# A nanobody against a helix and loop surface of an Albugo MPN domain protein

The surface that the nanobody covers on this MPN domain-containing protein from Albugo is built from two stretches of the target chain. One is a helix with largely nonpolar side chains. The other, near the C-terminus, is a helix that runs into a loop rich in aspartate. All structures here are computed, and each reported effect rests on a model's assessment of the interface, not on a measurement.

Target sequence: MCDYQLSVDAHIKILLHAAAHPASTCHGLLLAEHARTKVINITDAIPLFHHDSPLAPITEVACATVDAYCQQESQRIVGYYQARDKTSDNGKTPLLTHYGERMADKLLSLCPQACIVLVDEQKLDDDKEFGLHLLVQDGKKGWLPKNSQLVAKLRTDERRKNIIESFARMTQDSDAQIYDFDDHLDDVSKDWKNPNFGALMRLNV

Starting nanobody (VHH): QVQLVESGGGLVQAGGSLRLSCAASGFTVSNYDMAWYRQAPGKEREWVAAILGAIDFTKYADSVKGRFTISRDNAKNTVYLQMNSLKPEDTAVYYCYVNAQDGYWGQGTQVTVSA

Structure prediction before any mutation:
Amino acid sequence: MCDYQLSVDAHIKILLHAAAHPASTCHGLLLAEHARTKVINITDAIPLFHHDSPLAPITEVACATVDAYCQQESQRIVGYYQARDKTSDNGKTPLLTHYGERMADKLLSLCPQACIVLVDEQKLDDDKEFGLHLLVQDGKKGWLPKNSQLVAKLRTDERRKNIIESFARMTQDSDAQIYDFDDHLDDVSKDWKNPNFGALMRLNV
Amino acid sequence: QVQLVESGGGLVQAGGSLRLSCAASGFTVSNYDMAWYRQAPGKEREWVAAILGAIDFTKYADSVKGRFTISRDNAKNTVYLQMNSLKPEDTAVYYCYVNAQDGYWGQGTQVTVSA
């Protein structure tokens, strides 16, 4: 079992993706640098879809496209994130959809360290979870929650404040719109890589 | 340094065919997502077809599905739009577009379909 960390940039991008589509299930991939370490540093999130059950051929195209990008940028796909439709919330910890389980199992076959991040909108203000749940594979038991070690080293009041303030600022900035692969397939000028995101996060305002 | 040059436009009768070419320089076409857009007089520019750089995946606007085919020739660094069963509604200036760090457009080539 390895451990995981999540960058502020990846965390905010996931939240912005989910916030852009509150009536839909959102999906994406998690990237880390190619370096082999005991701790997987998730440095980026790639928004893919805002539909409940994306078609299998489109999913394969998206994954192949992101994999090609990773090879050029010395990164690797290490996980998958899911944000469920807010109207389906029943007050319980979010469950991985059947589509999400198949995606996660596919990723595990390619990366033994693969993880899943579930967005829990009811826990966005939780100091320990920051609205995210980490799942890891437990062999026979399937995808199970791992203790909140994903953000353990960054679970400070300072990290939480940074997340809340950055998210609020980015949602108010019209230039900070996040595009996903669905958007890109309908208009290539909507770049799923979101190349200006890092610069917008660094603005000194 | 990035340049896109469209060619192959012209006048054709309804039901006819044309093949548009987009010759690229300053980048390798197989590395980037490319698309064709069109703009009829007095209308907004609309997306027509796309080809992804990482793999040969193509997608089409509903109005052209089954009639148009986007393709590329990596040896010539060129993207094509084969347009069959042309209709007067297809009359427009056709633009090639690449998403290469920034978005770049070609100058456009006129396609006119007469009844």

Both chains are numbered sequentially, without an antibody numbering scheme. In the starting complex, the binder's CDR2 lies against target I58, V61 and T65 on the first helix and L185 and D186 on the second. Binder D33 in CDR1 hydrogen-bonds to target H184, while binder A35, Y37, Y97 and N99 meet the target loop from D187 to D191. Each variant is made from, and compared with, the best design so far, called the reference. Mutations always refer to the binder.

## CDR3 at the loop and CDR2 at the helices

The first variant carries N31S and N99I and is expected to be a weaker binder than the starting design. It has no reliable pose. Binder N31 has no steady contact, whereas N99 hydrogen-bonds to target D191 and the backbone of V188. An isoleucine side chain cannot make these bonds, which may contribute, although the two mutations are not tested apart.

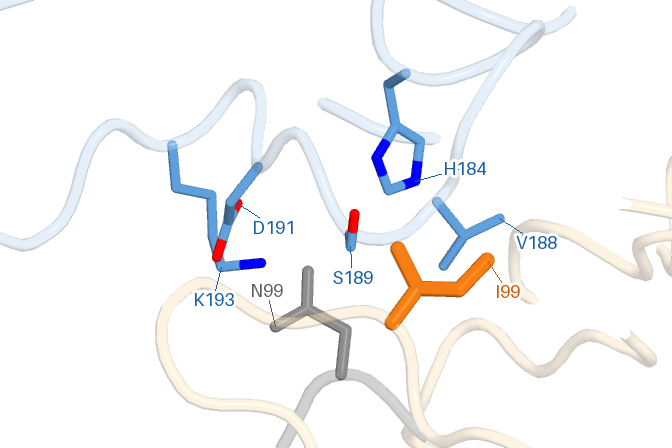
N99I laid onto the earlier pose near target H184, V188 and D191, with the old side chain gray, the new one orange and target residues blue. Here and below, any dashes link polar atoms that lie close in one sampled model; the text follows the consensus of the predictions, so the two can differ.

L52Y with I55L gives what is expected to be a stronger binder. Binder L52 only grazes the two helices, but the larger tyrosine rests against target H184, L185 and V188 and hydrogen-bonds to the L185 backbone. L55 keeps the contact with target V61 and adds E60. Elsewhere, binder A54 gains target A64, and N99 trades its bond to D191 for one to H184. Fuller packing plausibly helps, and this variant becomes the reference.

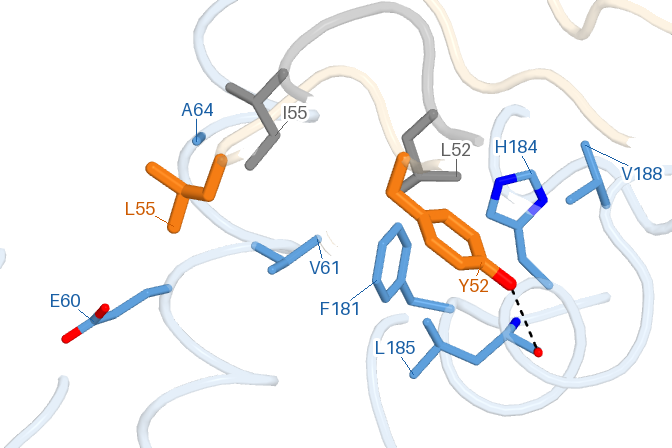
L52Y and I55L with target E60, V61, H184, L185 and V188.

With A54L and K59W, the design is expected to be a much weaker binder, and the model cannot place it confidently. In the reference, binder A54 sits against target V61 and A64, where a leucine may not fit. K59 forms a salt bridge with target D186 and a hydrogen bond to the L185 backbone, and tryptophan removes the charge while adding bulk. Either change could be responsible.

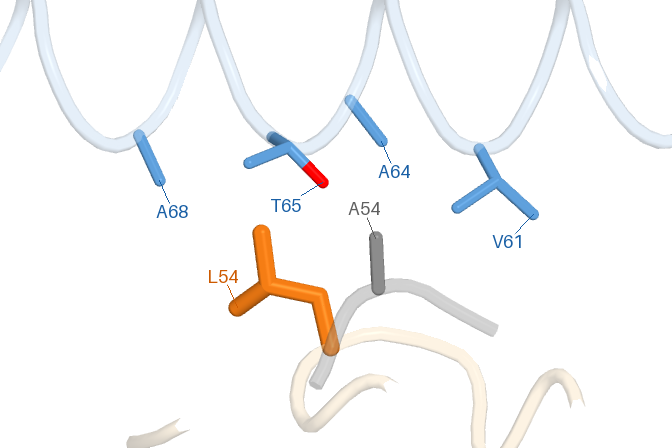
A54L beside target V61, A64, T65 and A68.

Restoring leucine by Y52L, together with Y97F, is expected to make a stronger binder. L52 gives up the tyrosine's contacts and settles against target F181. F97 covers target V188 and S189 as Y97 does, so the hydroxyl appears unnecessary. Binder A54 now meets target T65 and L55 reaches A64, while K59 and N99 lose hydrogen bonds. The contacts offer no clear reason for the gain. The new reference differs from the start by I55L and Y97F.

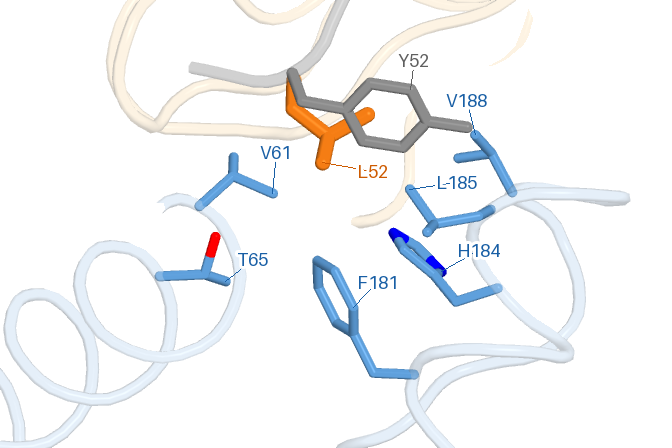
Y52L among target V61, T65, F181, H184, L185 and V188.

The variant with G53P and N99L is expected to be a much stronger binder. Binder position 53 has no steady target contact as either residue, though proline may stiffen CDR2 in a useful shape. L99 packs against target D191, replacing the asparagine's contact with H184 and its bond to the V188 backbone, and binder L55 loses A64. Hydrogen bonding from position 99 thus seems dispensable, but the gain cannot be assigned to one mutation. Both enter the reference.

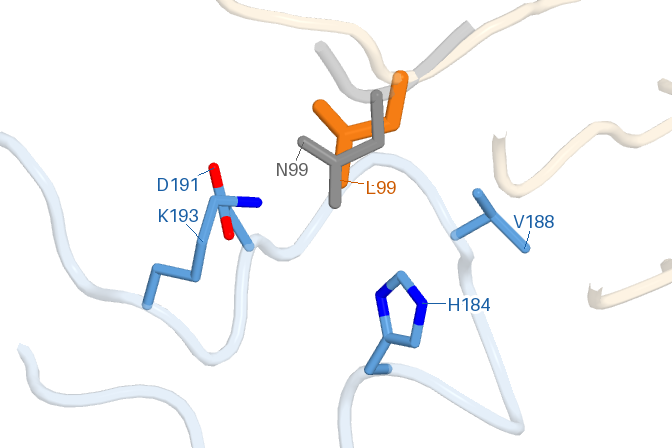
N99L near target H184, V188, D191 and K193.

## The CDR3 edge and the aromatic residue of CDR2

Q101D and D102R yield a binder expected to be about as strong as the reference. Neither position touches the target steadily before or after, which probably explains why rearranging their charges matters so little. The reference is retained.

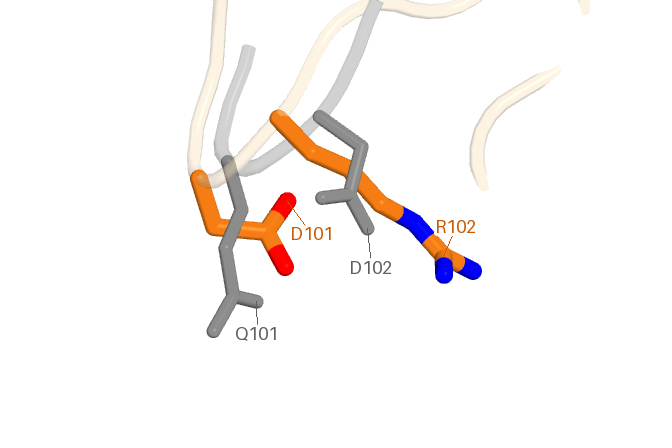
Q101D and D102R, with no target residue close enough to be drawn.

Predicted binding is likewise essentially unchanged by F57Y with A100M. Binder Y57 lies on target I58, V61 and L185 just as the phenylalanine does, suggesting that the ring does the work. M100 only brushes target D191 and K193, where alanine has no steady contact. Neither mutation is carried forward.

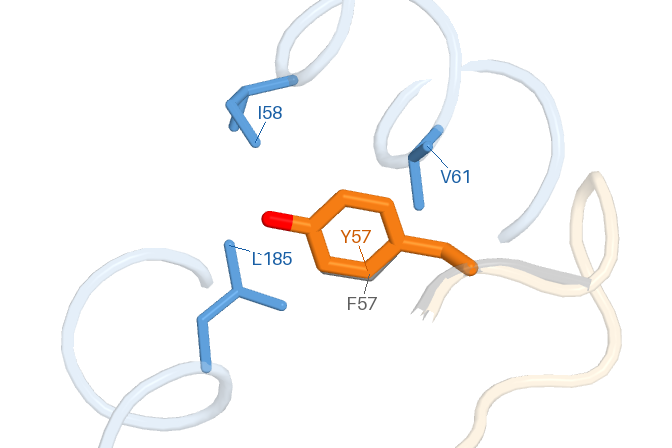
F57Y against target I58, V61 and L185.

## The alanines and the contacts around the acidic loop

A35M combined with A54F is expected to produce a much weaker binder, for which no dependable pose emerges. Binder A35 touches target V188 and A54 touches T65. When a methyl group already reaches the target, a large side chain is likely to hold the surfaces apart. This reading also fits the earlier variant containing A54L.

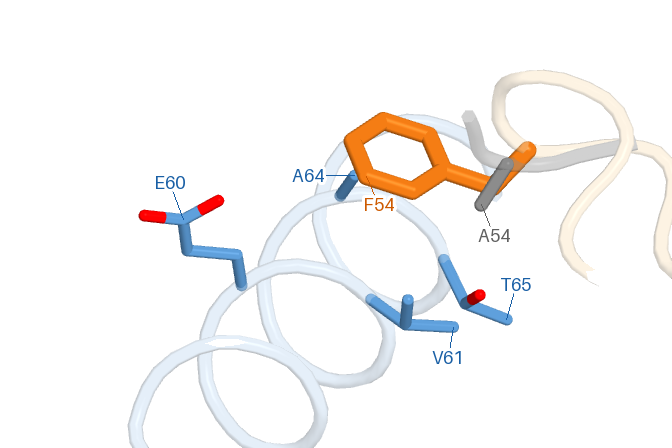
A54F laid onto the earlier pose, beside target E60, V61, A64 and T65.

The K59V and L99R variant is also expected to be a much weaker binder, with its placement uncertain. Valine cannot replace the salt bridge from binder K59 to target D186 and may fall short of L185. Arginine at 99 might seem a natural partner for target D191, but K193 is nearby and could repel it.

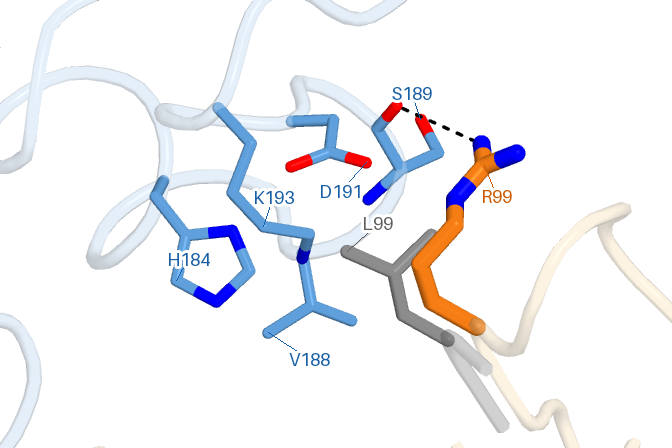
L99R near target H184, V188, D191 and K193.

A much weaker binder is expected from A50P with F97L, and the pose is again unresolved. Binder A50 makes only glancing contact with target V188, but proline there could distort the strand leading into CDR2. Leucine at 97 removes the flat ring that covers target V188 and S189.

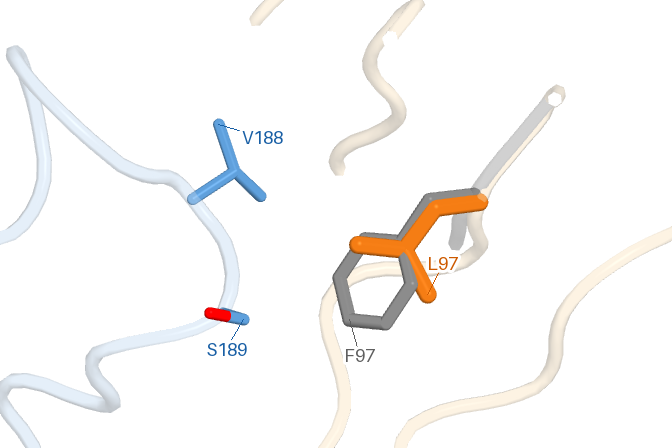
F97L laid onto the earlier pose, next to target V188 and S189.

Introducing L52E and L99K is expected to leave a much weaker binder, without a trustworthy pose. Glutamate puts a charge where binder L52 meets the nonpolar ring of target F181, a probable desolvation cost. Lysine replaces the leucine resting on target D191, and any attraction to that aspartate does not rescue the pair.

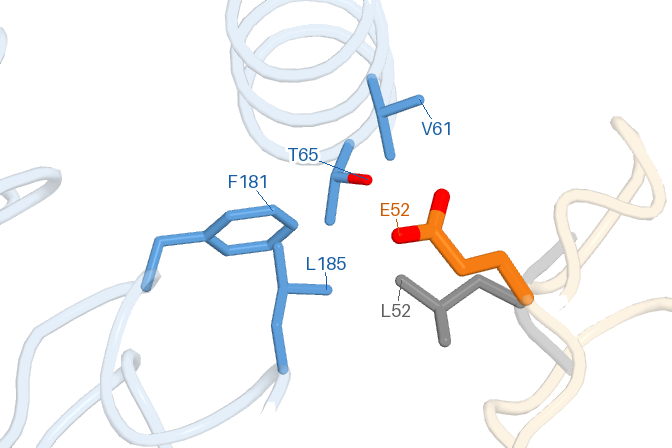
L52E laid onto the earlier pose, among target V61, T65, F181 and L185.

When A35R accompanies L99R, the expectation is a much weaker binder that the model cannot position. Arginine at 35 must fit where an alanine meets target V188, and R99 again displaces the leucine on D191. Complementing the acidic loop with positive charge seems less important than fitting its shape.

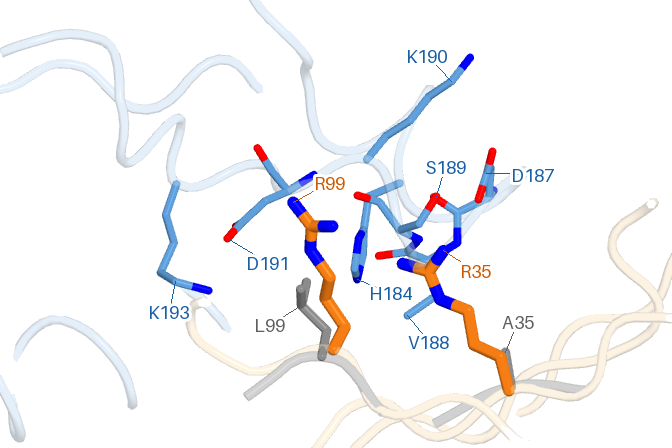
L99R and A35R laid onto the earlier pose, near target H184, D187, V188, D191 and K193.

## Side-chain shape along the helices and loop

D33E with F57I is expected to be a much weaker binder and has no settled pose. Glutamate keeps the charge of binder D33, but its extra methylene could misalign the hydrogen bond to target H184. Isoleucine remains hydrophobic, yet may not span target I58, V61 and L185 as the ring does.

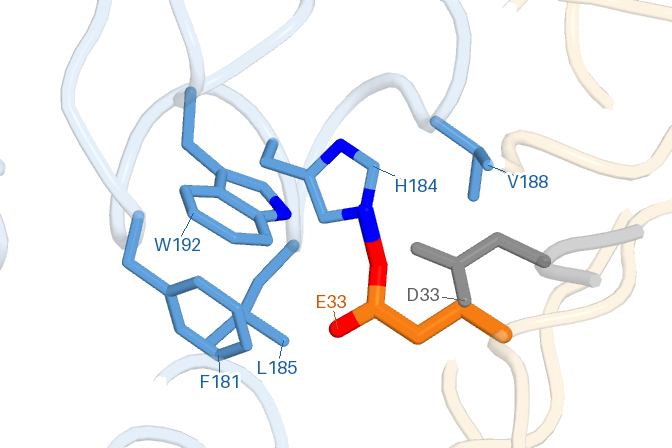
D33E near target F181, H184, L185, V188 and W192.

For L55A and K59R, the model expects a much weaker binder and finds no convincing placement. Alanine probably forfeits most of the packing of binder L55 on target E60 and V61. Arginine could still pair with D186, but its broader tip may fit poorly beside L185. Keeping a positive charge at 59 is not enough in this combination.

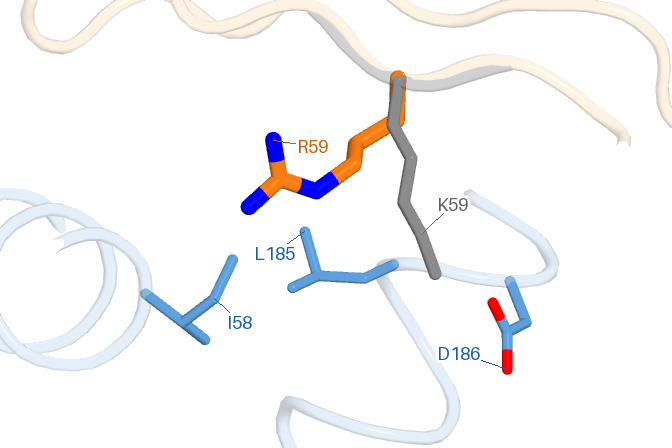
K59R laid onto the earlier pose, near target I58, L185 and D186.

Returning to two starting residues, through L55I and F97Y, is expected to give a weaker binder. I55 still touches target E60 and V61, and Y97 still covers V188 and S189. The unchanged contacts do not explain the loss, although it agrees with the earlier gains made while acquiring L55 and F97.

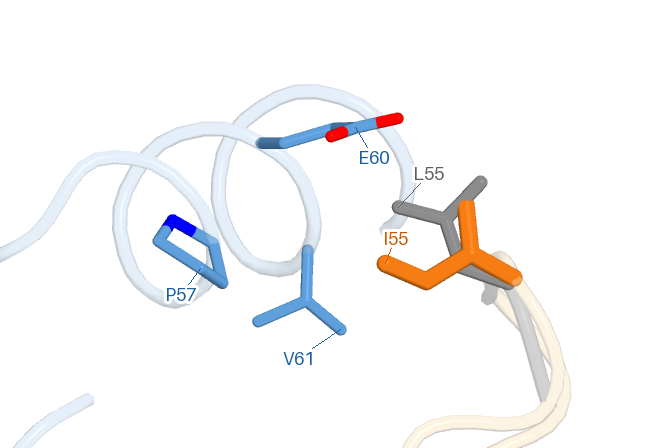
L55I beside target P57, E60 and V61.

Pairing L55S with F97Y is expected to make a much weaker binder, and the nanobody adopts a different pose. S55 now hydrogen-bonds to target N196, and Y97 lies on V205. This variant differs from the preceding one only at 55, which suggests that a sizeable nonpolar side chain there helps hold CDR2 on target V61.

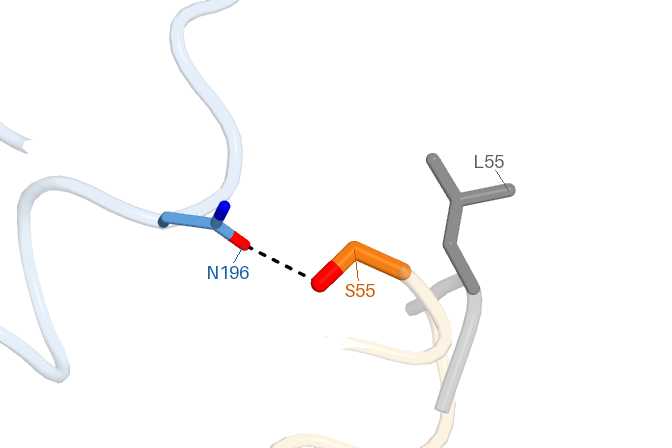
L55S and target N196, with the old binder laid onto the new pose.

The combination of L52M and F97Y is expected to be a weaker binder. Methionine contacts target L185 instead of F181, while Y97 keeps V188 and S189. The recurrence of F97Y in weaker variants is consistent with a cost for the hydroxyl, but the lost F181 contact may matter too.

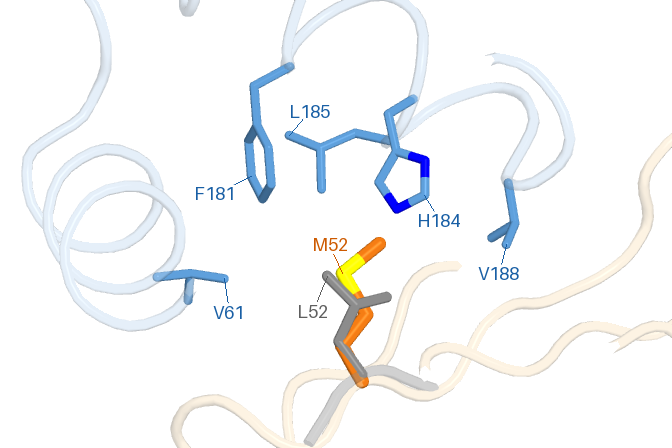
L52M among target V61, F181, H184, L185 and V188.

D33T with L99N is expected to be a much weaker binder, lacking any well-defined pose. Threonine removes the carboxylate that bonds to target H184, and asparagine replaces the leucine packed on D191. Earlier references are placed confidently enough to show contacts with N99, so suspicion falls partly on D33T, though those designs also lack P53.

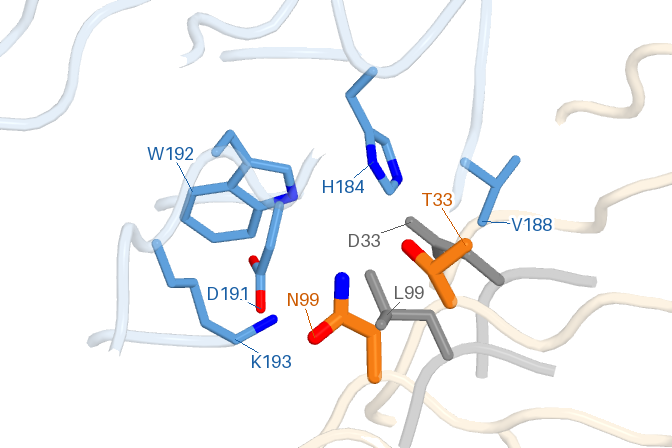
L99N and D33T near target H184, V188, D191, W192 and K193.

## The complete interface

The best design overall carries G53P, I55L, Y97F and N99L. It is expected to be a much stronger binder than the start, and its interface is predicted with confidence.

Final sequence: QVQLVESGGGLVQAGGSLRLSCAASGFTVSNYDMAWYRQAPGKEREWVAAILPALDFTKYADSVKGRFTISRDNAKNTVYLQMNSLKPEDTAVYYCFVLAQDGYWGQGTQVTVSA

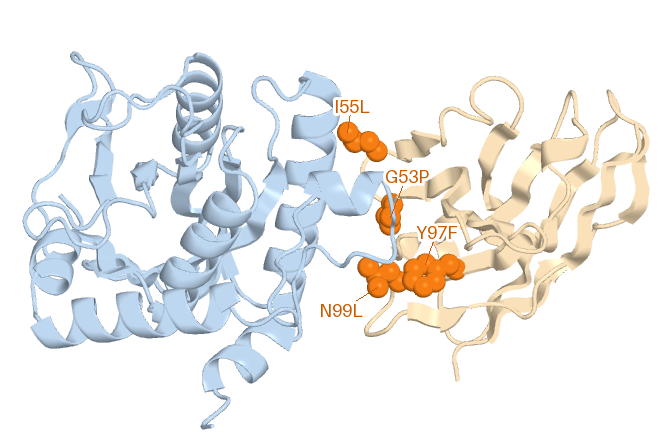
The final complex, with the target pale blue, the binder pale orange and the side chains that differ from the start as orange spheres.

Across the target's helices, the predictions favor nonpolar CDR2 side chains of matched size: leucine at 52 against F181, alanine at 54 against T65, leucine at 55 on E60 and V61, and an aromatic ring at 57 over I58, V61 and L185. Proline at 53 accompanies them without steady contact. The favored polar anchors are binder D33 to target H184, K59 to D186, and framework Y37 to D187 and the backbone of V188 and S189, with binder W47 packed against D186.

On the target loop, the predictions favor a small residue at 35 against V188, phenylalanine at 97 over V188 and S189, and leucine at 99 on D191, where isoleucine does not appear equivalent. Binder positions 100 to 102 seem tolerant. Because mutations are made in pairs, the cautions are inferences: avoid bulk at 35 and 54, proline at 50, charge at 52 or 99, a small residue at 55, loss of the rings at 57 and 97, and even conservative replacements of D33 and K59.